# Mutating a minibinder against a Porphyromonas transferase

The target is a 4'-phosphopantetheinyl transferase family protein from Porphyromonas, or possibly one domain of it. Its binding site spans helices, strands and loops, and mixes hydrophobic side chains with many charged ones.

Target sequence: MLPRASSVQIEQVEGLPDGIALYLCRFTSKGRKEQLSGERKEQLNRGRELVLHLIQEALSLPSPPELAHHPSGAPFLPQHPEKSISISHAEGVVAVLLAPSTYRLGVDVERRRPQLLRVQTKYLHDDELPMLFPSVPGELTALTLLWSAKEALFKLLQPPSQSLLDFHLKDFSLLPSALGRIGLFPSAPHPALCASDCSSFAAPDQPSPSDLRPFSSGLLTFEASSSSSRLVPLSFNLYDDFLLTYCWTRE

Starting binder, 67 residues: MDSKEIFLVMASLFRLKDTAEKNGDEEEKEIVREYDKILDDEENFDEDLEKLKNKVKEKLGDKFFLR

Folding the sequences together gives this model.
């Protein structure tokens, strides 16, 4: 275990089948003081180090693994051909999805992208946004979710000739929110470890400022319209500052 | 440029935009400024994006557009 490298917070996303694991790693850009003068190259190296340490911990390896990339850009672990991996990162967050090599995987993290408002006809069918918005709160959130979903599906299916419009949203559902779910985040730390557990403590209604739980989660179902129709389920989590999409298929 | 290539180019440029605004060198910031203009100007999107893709390939190499 490397406490020094884990000044970041690592959480495992719940609800995946046995053998499939998804890890979120959050870190703040300002909390990394060595980064104040950093070159872009050095910051990319530290991002890779963080990913490698996360994989090392997730697989209980004695040292950080080698991470390589296929010509497509898809990552793989040359020393662990029995594992499949998908990786995505955005400012301050990394997601790593791991499973046995009998699975194909796709994962994506995205921050909301205002620019998608202007280019939605490049990646969406006309009926996709209306299916989500306004049930998913915020037009930009729905647009970013659909972008992220198609990124994850592209990673999952890795088609040589598939266009963005070959994925067509057919259904969605939201998982029920539990009241107080934001304040019940189990992994770490703040409320459970504070001295505020001095007896009369009840879970506060207000989420903590760096809330690590999603405020909404759900499932999207896409049709992949290659030569035969194929329905592909994809899960999503919405957080205050980013969103996460993830999917897997046996084969 | 077909829709798969548009998707890959946009995804790569959005990744650059996320990192270059805070930590990019001046060349990367210039690429992001050009991308922002393309996103704001709908008229010649496909043509302008292809030109930017080719410029990025010359400056940053083909591997920039790998997933």
């Amino acid at each position: 275990m490397l406490p020094r490298a884990s000044s970041v917070q690592i959480e495992q996303v719940e609800g995946l089948p046995d053998g499939i694991a998804l890890y979120l790693c959050r870190f703040t850009s300002k909390g990394r003081k060595e980064q104040l003068s950093g070159e872009r190259k050095e910051q990319l190296n530290r991002g890779r180090e963080l990913v490698l340490h996360l994989i090392q911990e997730a697989l209980s390896l004695p040292s950080p693994p080698e991470l390589a990339h296929h010509p497509s850009g898809a990552p793989f672990l040359p020393q662990h051909p029995e594992k499949s991996i998908s990786i995505s990162h955005a400012e301050g967050v990394v997601a790593v999805l791991l499973a046995p090599s009998t699975y194909r995987l796709g994962v994506d993290v995205e921050r909301r992208r205002p620019q998608l408002l202007r280019v939605q006809t490049k990646y969406l069918h006309d009926d996709e946004l209306p299916m989500l918005f306004p049930s998913v709160p915020g037009e930009l959130t729905a647009l970013t979710l659909l972008w992220s979903a198609k990124e994850a599906l592209f990673k999952l299916l890795q088609p040589p000739s598939q266009s963005l419009l070959d994925f067509h949203l057919k259904d969605f559902s939201l998982l029920p929110s539990a009241l107080g779910r934001i304040g019940l985040f189990p992994s770490a730390p703040h409320p459970a470890l504070c001295a505020s557990d001095c007896s009369s403590f009840a879970a506060p209604d207000q989420p903590s400022p760096s809330d690590l739980r999603p405020f909404s989660s759900g499932l999207l179902t896409f049709e992949a319209s290659s030569s035969s129709s194929r329905l592909v389920p994809l899960s999503f989590n919405l957080y205050d500052d980013f969103l996460l999409t993830y999917c897997w298929t046996r084969e | 440029m077909d829709s798969k290539e548009i998707f890959l180019v946009m995804a790569s440029l959005f990744r650059l935009k996320d990192t270059a605004e805070k930590n990019g060198d001046e060349e990367e910031k210039e690429i992001v400024r050009e991308y922002d203009k393309i996103l704001d100007d709908e008229e010649n999107f496909d043509e302008d994006l292809e030109k930017l893709k080719n410029k990025v390939k010359e400056k940053l190499g083909d591997k920039f557009f790998l997933r």

The binder's first helix lies against target residues L116, V119, W147 and F154, while acidic side chains farther along the binder pair with the target's R40, R118 and K122. Each mutant is made from the working design, the best so far. All structures and binding effects here are computed, with none measured in a laboratory.

## E28->Y

E28->Y is predicted to impair binding severely. The binder's E28, in helix 2, forms a salt bridge with the target's R40. Tyrosine lacks the charge for that pairing, which may be why the model cannot place this mutant reliably.

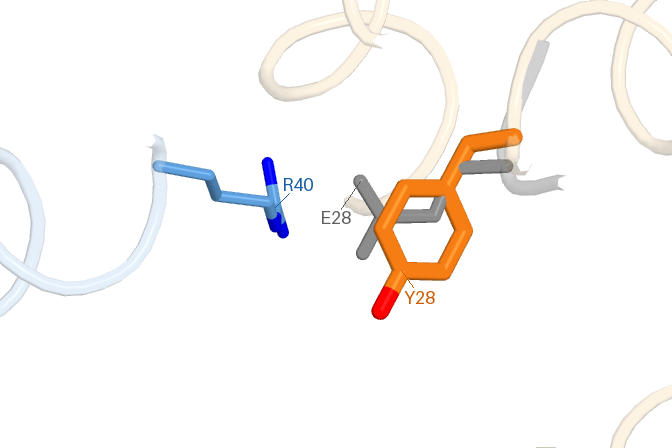
E28->Y overlaid on the earlier pose near target R40, with the old side chain gray, the new one orange and the target blue. Only one of the repeated predictions is pictured each time, with dashes for its possible hydrogen bonds; the discussion ignores those that don't recur across predictions.

## K4->Q and F14->I

Together, K4->Q and F14->I rank worse. In the starting binder, K4 rests on the target's F154, P160 and Q162 and hydrogen-bonds to the backbone of P159 and P160. Binder F14 nestles among target R113, Q115, L116 and W147. Shorter side chains may fill these places less well, but the mutant's pose is uncertain and neither change is isolated.

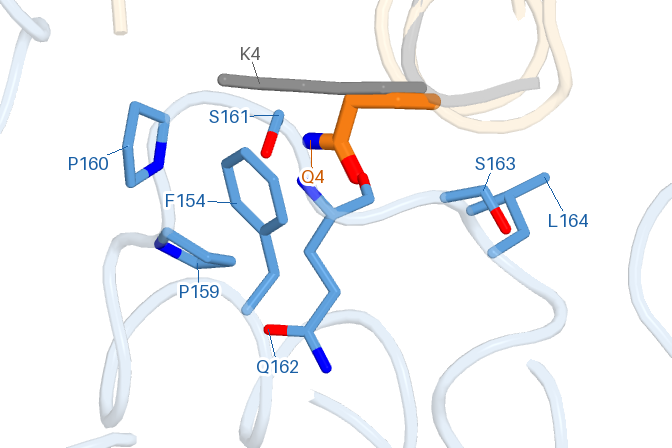
K4->Q overlaid on the earlier pose, beside target F154 and P159 through L164.

## K4->Y, F14->L and D18->Q

The combination of K4->Y, F14->L and D18->Q comes out far behind in the prediction. It alters the same two positions and removes the charge that pairs binder D18 with target R113. No dependable pose emerges, and any of the three could be responsible.

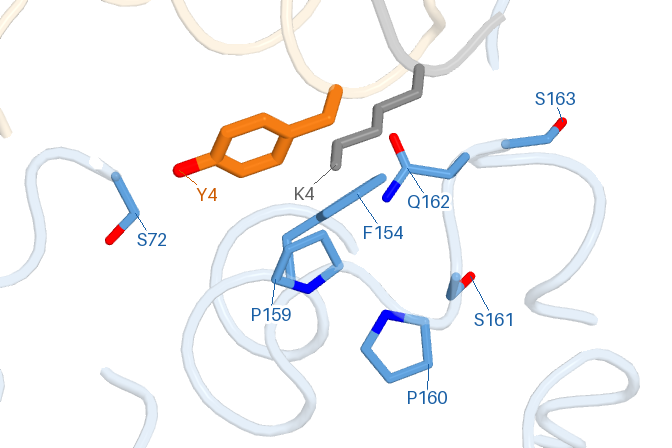
K4->Y with target S72, F154 and P159 through S163.

## R15->K

R15->K is predicted to improve binding, and this mutant becomes the working design. The arginine, in helix 1, only grazes the target's R113, and the lysine has no consistent partner in this model. The contacts do not explain the gain.

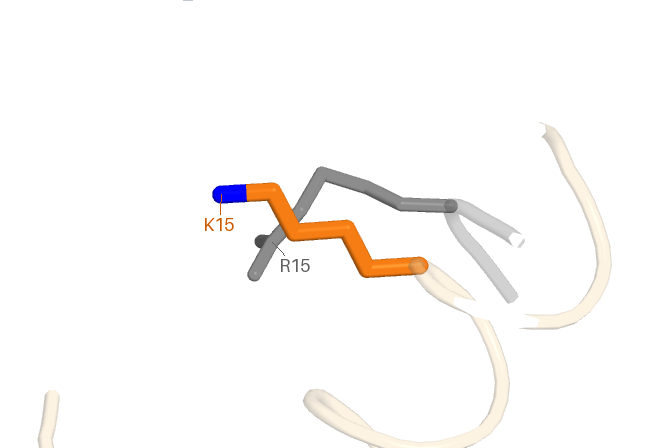
R15->K, with no target residue near enough to draw.

## S3->D, K4->R and N23->Y

With S3->D, K4->R and N23->Y, the binder ranks better, so all three carry forward. At the start of helix 1, position 3 trades a glancing contact with target K122 for one with S163. Binder K4 only brushes the target in the working design's model, whereas R4 lies against target F154, P160 and Q162 and hydrogen-bonds to the P159 backbone.

At the helix's other end, N23 hardly reaches the target's R40 and Q43. Y23 packs against both and against L36, and forms a backbone hydrogen bond with R40. Larger side chains may secure both ends of the helix, though the credit cannot be divided.

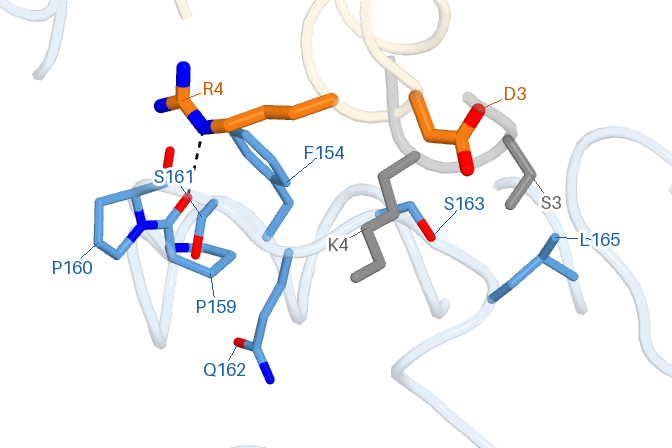
K4->R and S3->D with target F154, P159 through S163, and L165.

## R4->K, K22->R and L66->M

By the model, R4->K, K22->R and L66->M make the design much less likely to bind. Binder K4 still meets target F154 and P160, but its hydrogen bond moves from P159 to P160. Binder R22 keeps the salt bridge to target E91 while losing contact with L36, and binder M66 gives up the leucine's contact with target S72. The binder's L8 also comes away from target F154. These conservative swaps may add up through several small packing losses.

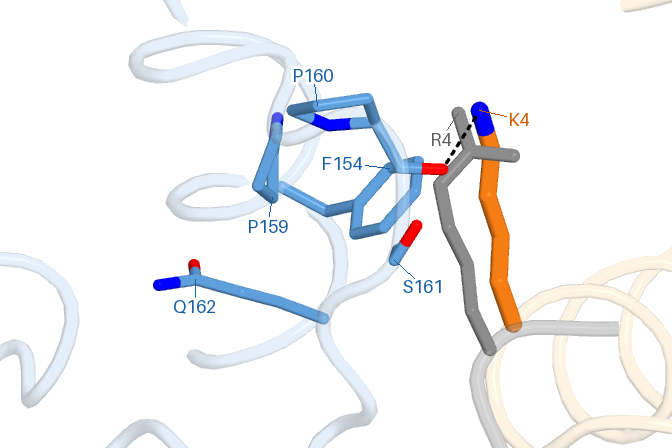
R4->K beside target F154 and P159 through Q162.

## M10->F

M10->F ranks far worse. The binder's M10, in helix 1, fits against the target's V119 and W147. A rigid ring may not suit a space that flexible methionine can adapt to, although there is no trustworthy mutant pose to confirm this.

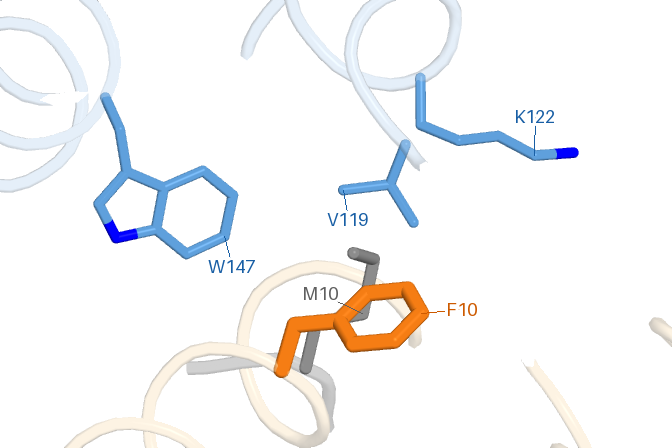
M10->F with target V119, K122 and W147.

## F45->Y and D46->T

The helix 3 pair F45->Y and D46->T is predicted to be harmful. Tyrosine preserves the phenylalanine's contacts with target V119 and K122, but threonine loses the salt bridge to K122. A backbone hydrogen bond between binder R67 and target S72 also disappears. The missing charge pair is a plausible cause, though it is not tested alone.

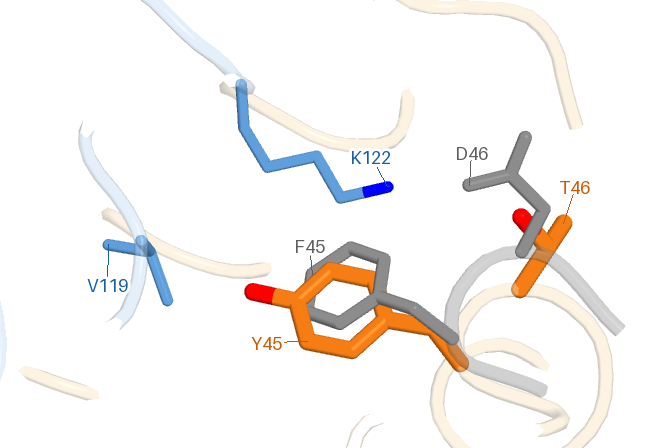
F45->Y and D46->T beside target V119 and K122.

## M10->K

M10->K falls far behind in the prediction. It puts a charge where methionine touches the target's V119 and W147, and the model finds no convincing arrangement. Taken with the phenylalanine result, this suggests that the position needs both nonpolar character and a suitable shape.

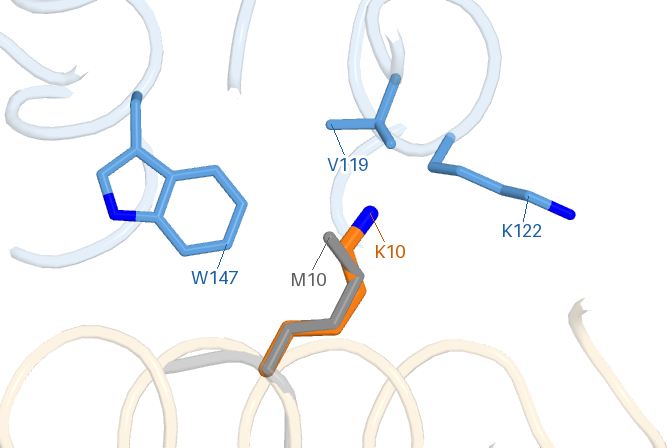
M10->K overlaid on the earlier pose, near target V119, K122 and W147.

## F14->E

The model rates F14->E as much less likely to bind. The binder's ring sits among target R113, Q115, L116 and W147. Glutamate could in principle pair with the arginine, but the mutant has no reliable placement. The broad nonpolar face probably matters more here.

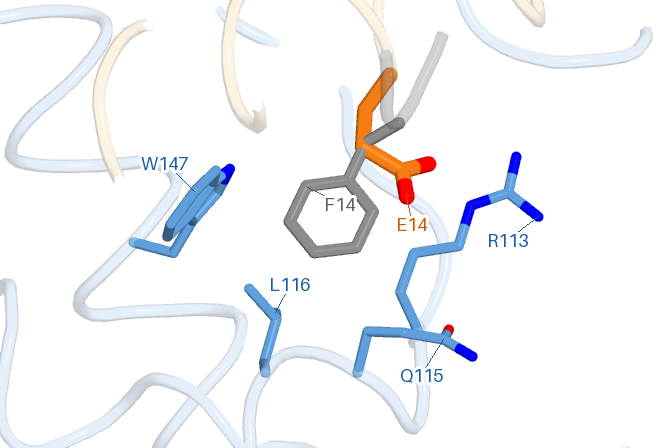
F14->E with target R113, Q115, L116 and W147.

## K15->I, L39->F and R67->G

K15->I, L39->F and R67->G together are predicted to be very harmful. In the working design, binder K15 now forms a salt bridge with target E110 and hydrogen bonds to the backbone of H89 and V109. Binder L39 touches target Q115, and binder R67 pairs with target E151. The mutations remove both charges and enlarge a packing residue, but the pose is too uncertain to show what matters most.

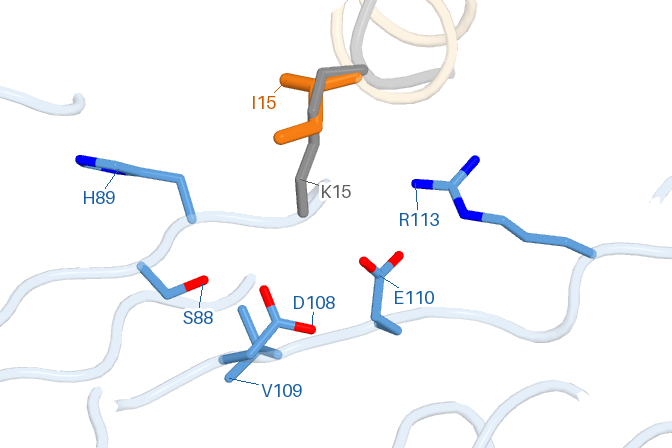
K15->I overlaid on the earlier pose, with target residues including H89, D108, V109 and E110.

## L39->I and R67->Y

L39->I with R67->Y comes out ahead in the prediction, and both join the working design. In helix 2, isoleucine keeps the contact with target Q115 and adds R118 and V119. At the binder's tail, tyrosine gives up the salt bridge to target E151, retains the backbone hydrogen bond with S72, and settles against G73, A74 and K155. The arginine sits near that lysine, so replacing it may relieve repulsion.

Elsewhere, binder M10 gains contact with target K122, binder K15 pairs with target D108, and binder K17 hydrogen-bonds to target Q115. Either mutation, or both, could drive the improvement.

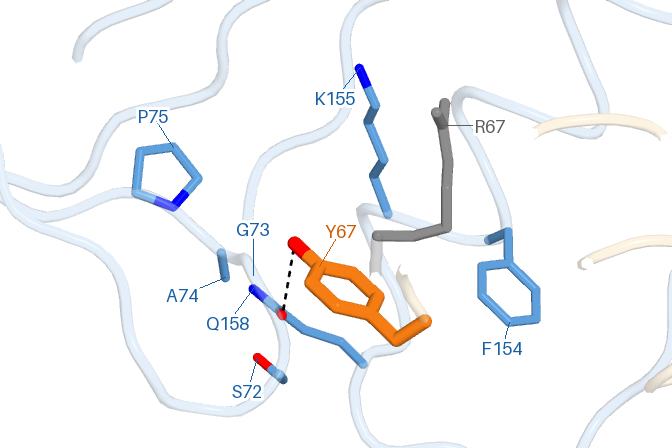
R67->Y with target S72 through P75, F154, K155 and Q158.

## R4->E

R4->E is predicted to impair binding sharply. By now the binder's R4 rests only on target S161, yet reversing its charge leaves the complex poorly defined. That contact alone does not explain so large an effect.

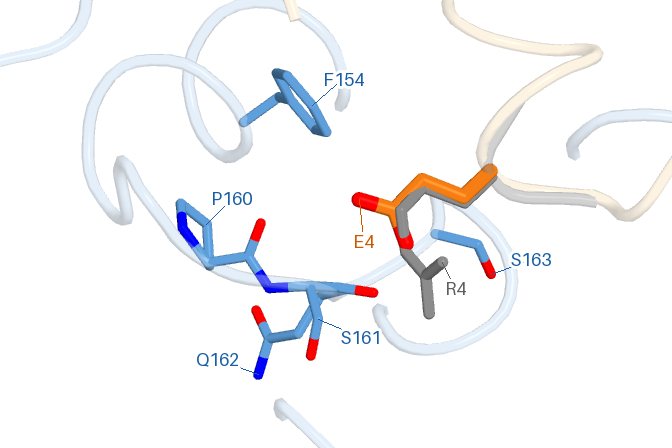
R4->E overlaid on the earlier pose, near target F154 and P160 through S163.

## R4->F, A11->S and I39->L

The mutant carrying R4->F, A11->S and I39->L ranks far worse. It replaces the arginine beside target S161, adds a hydroxyl where alanine skims target W147 and E151, and undoes the isoleucine that reaches target Q115, R118 and V119. Without a credible pose, the cause stays open.

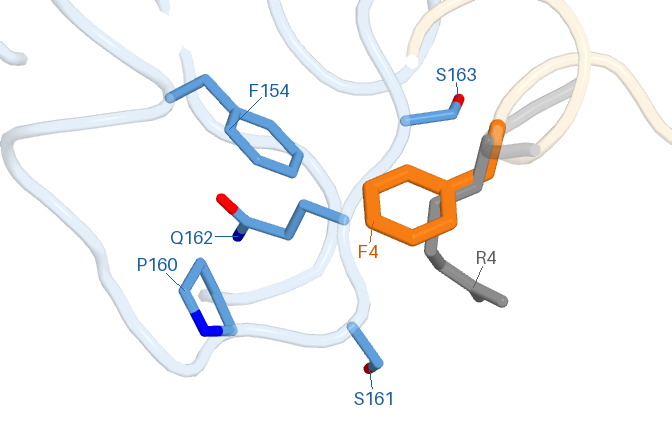
R4->F overlaid on the earlier pose, beside target F154 and P160 through S163.

## F7->T and T19->E

F7->T and T19->E, both in helix 1, leave the binder far behind in the prediction. F7 spans the target's W147, E151, F154 and L164, while threonine reaches only the last two. Binder E19 turns a packing contact with target R40 into a salt bridge, but binder L16 loses touch with that arginine, and contacts shift at binder positions 4, 17, 66 and 67. The lost aromatic packing may outweigh the new charge pair.

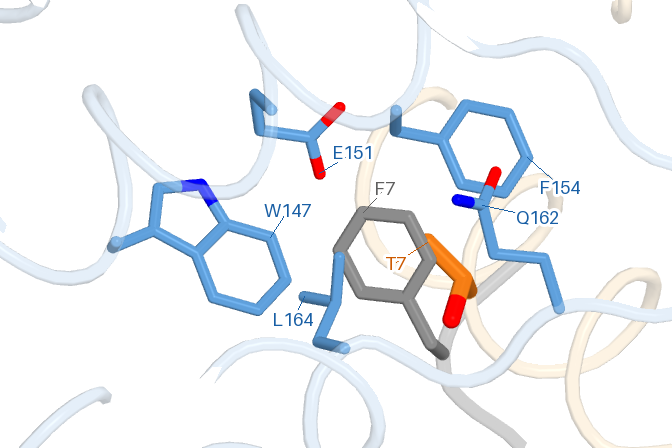
F7->T with target W147, E151, F154, Q162 and L164.

## What this target wants from a binder

The best design carries S3->D, K4->R, R15->K, N23->Y, L39->I and R67->Y. It ranks far better than the start, and its interface is predicted with confidence.

Final sequence: MDDREIFLVMASLFKLKDTAEKYGDEEEKEIVREYDKIIDDEENFDEDLEKLKNKVKEKLGDKFFLY

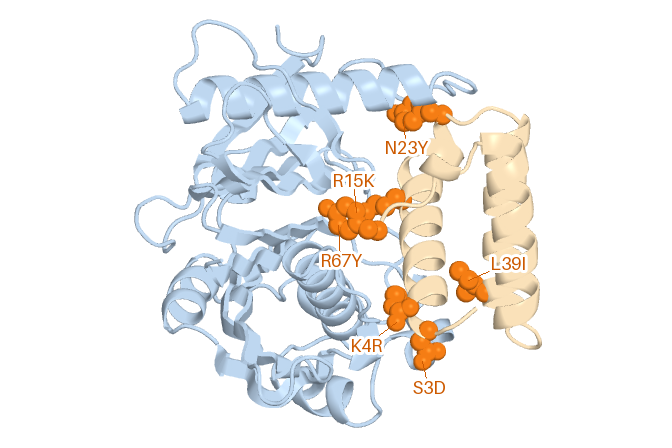
The final complex, with the target pale blue, the binder pale orange and the side chains that differ from the start as orange spheres.

The predictions favor a nonpolar face on binder helix 1, with F7, L8, M10 and F14 covering the target's L116, V119, W147 and F154. Single mutations support flexible methionine at 10 and phenylalanine at 14, while the case for a ring at 7 rests on a double mutant.

Around that face, they favor complementary charges. Binder D18 pairs with target R113, E28 with target R40, D40 and E42 with target R118, and D46 with target K122. Binder K15 meets the target's D108 and E110, and binder K22 meets its E91. Arginine at 4, tyrosines at 23 and 67, and isoleucine at 39 extend the packing, although each arrives alongside other mutations.

The clearest things to avoid, by the model, are a charge or phenyl ring at binder position 10, an acid at 4 or 14, and tyrosine in place of the acid at 28.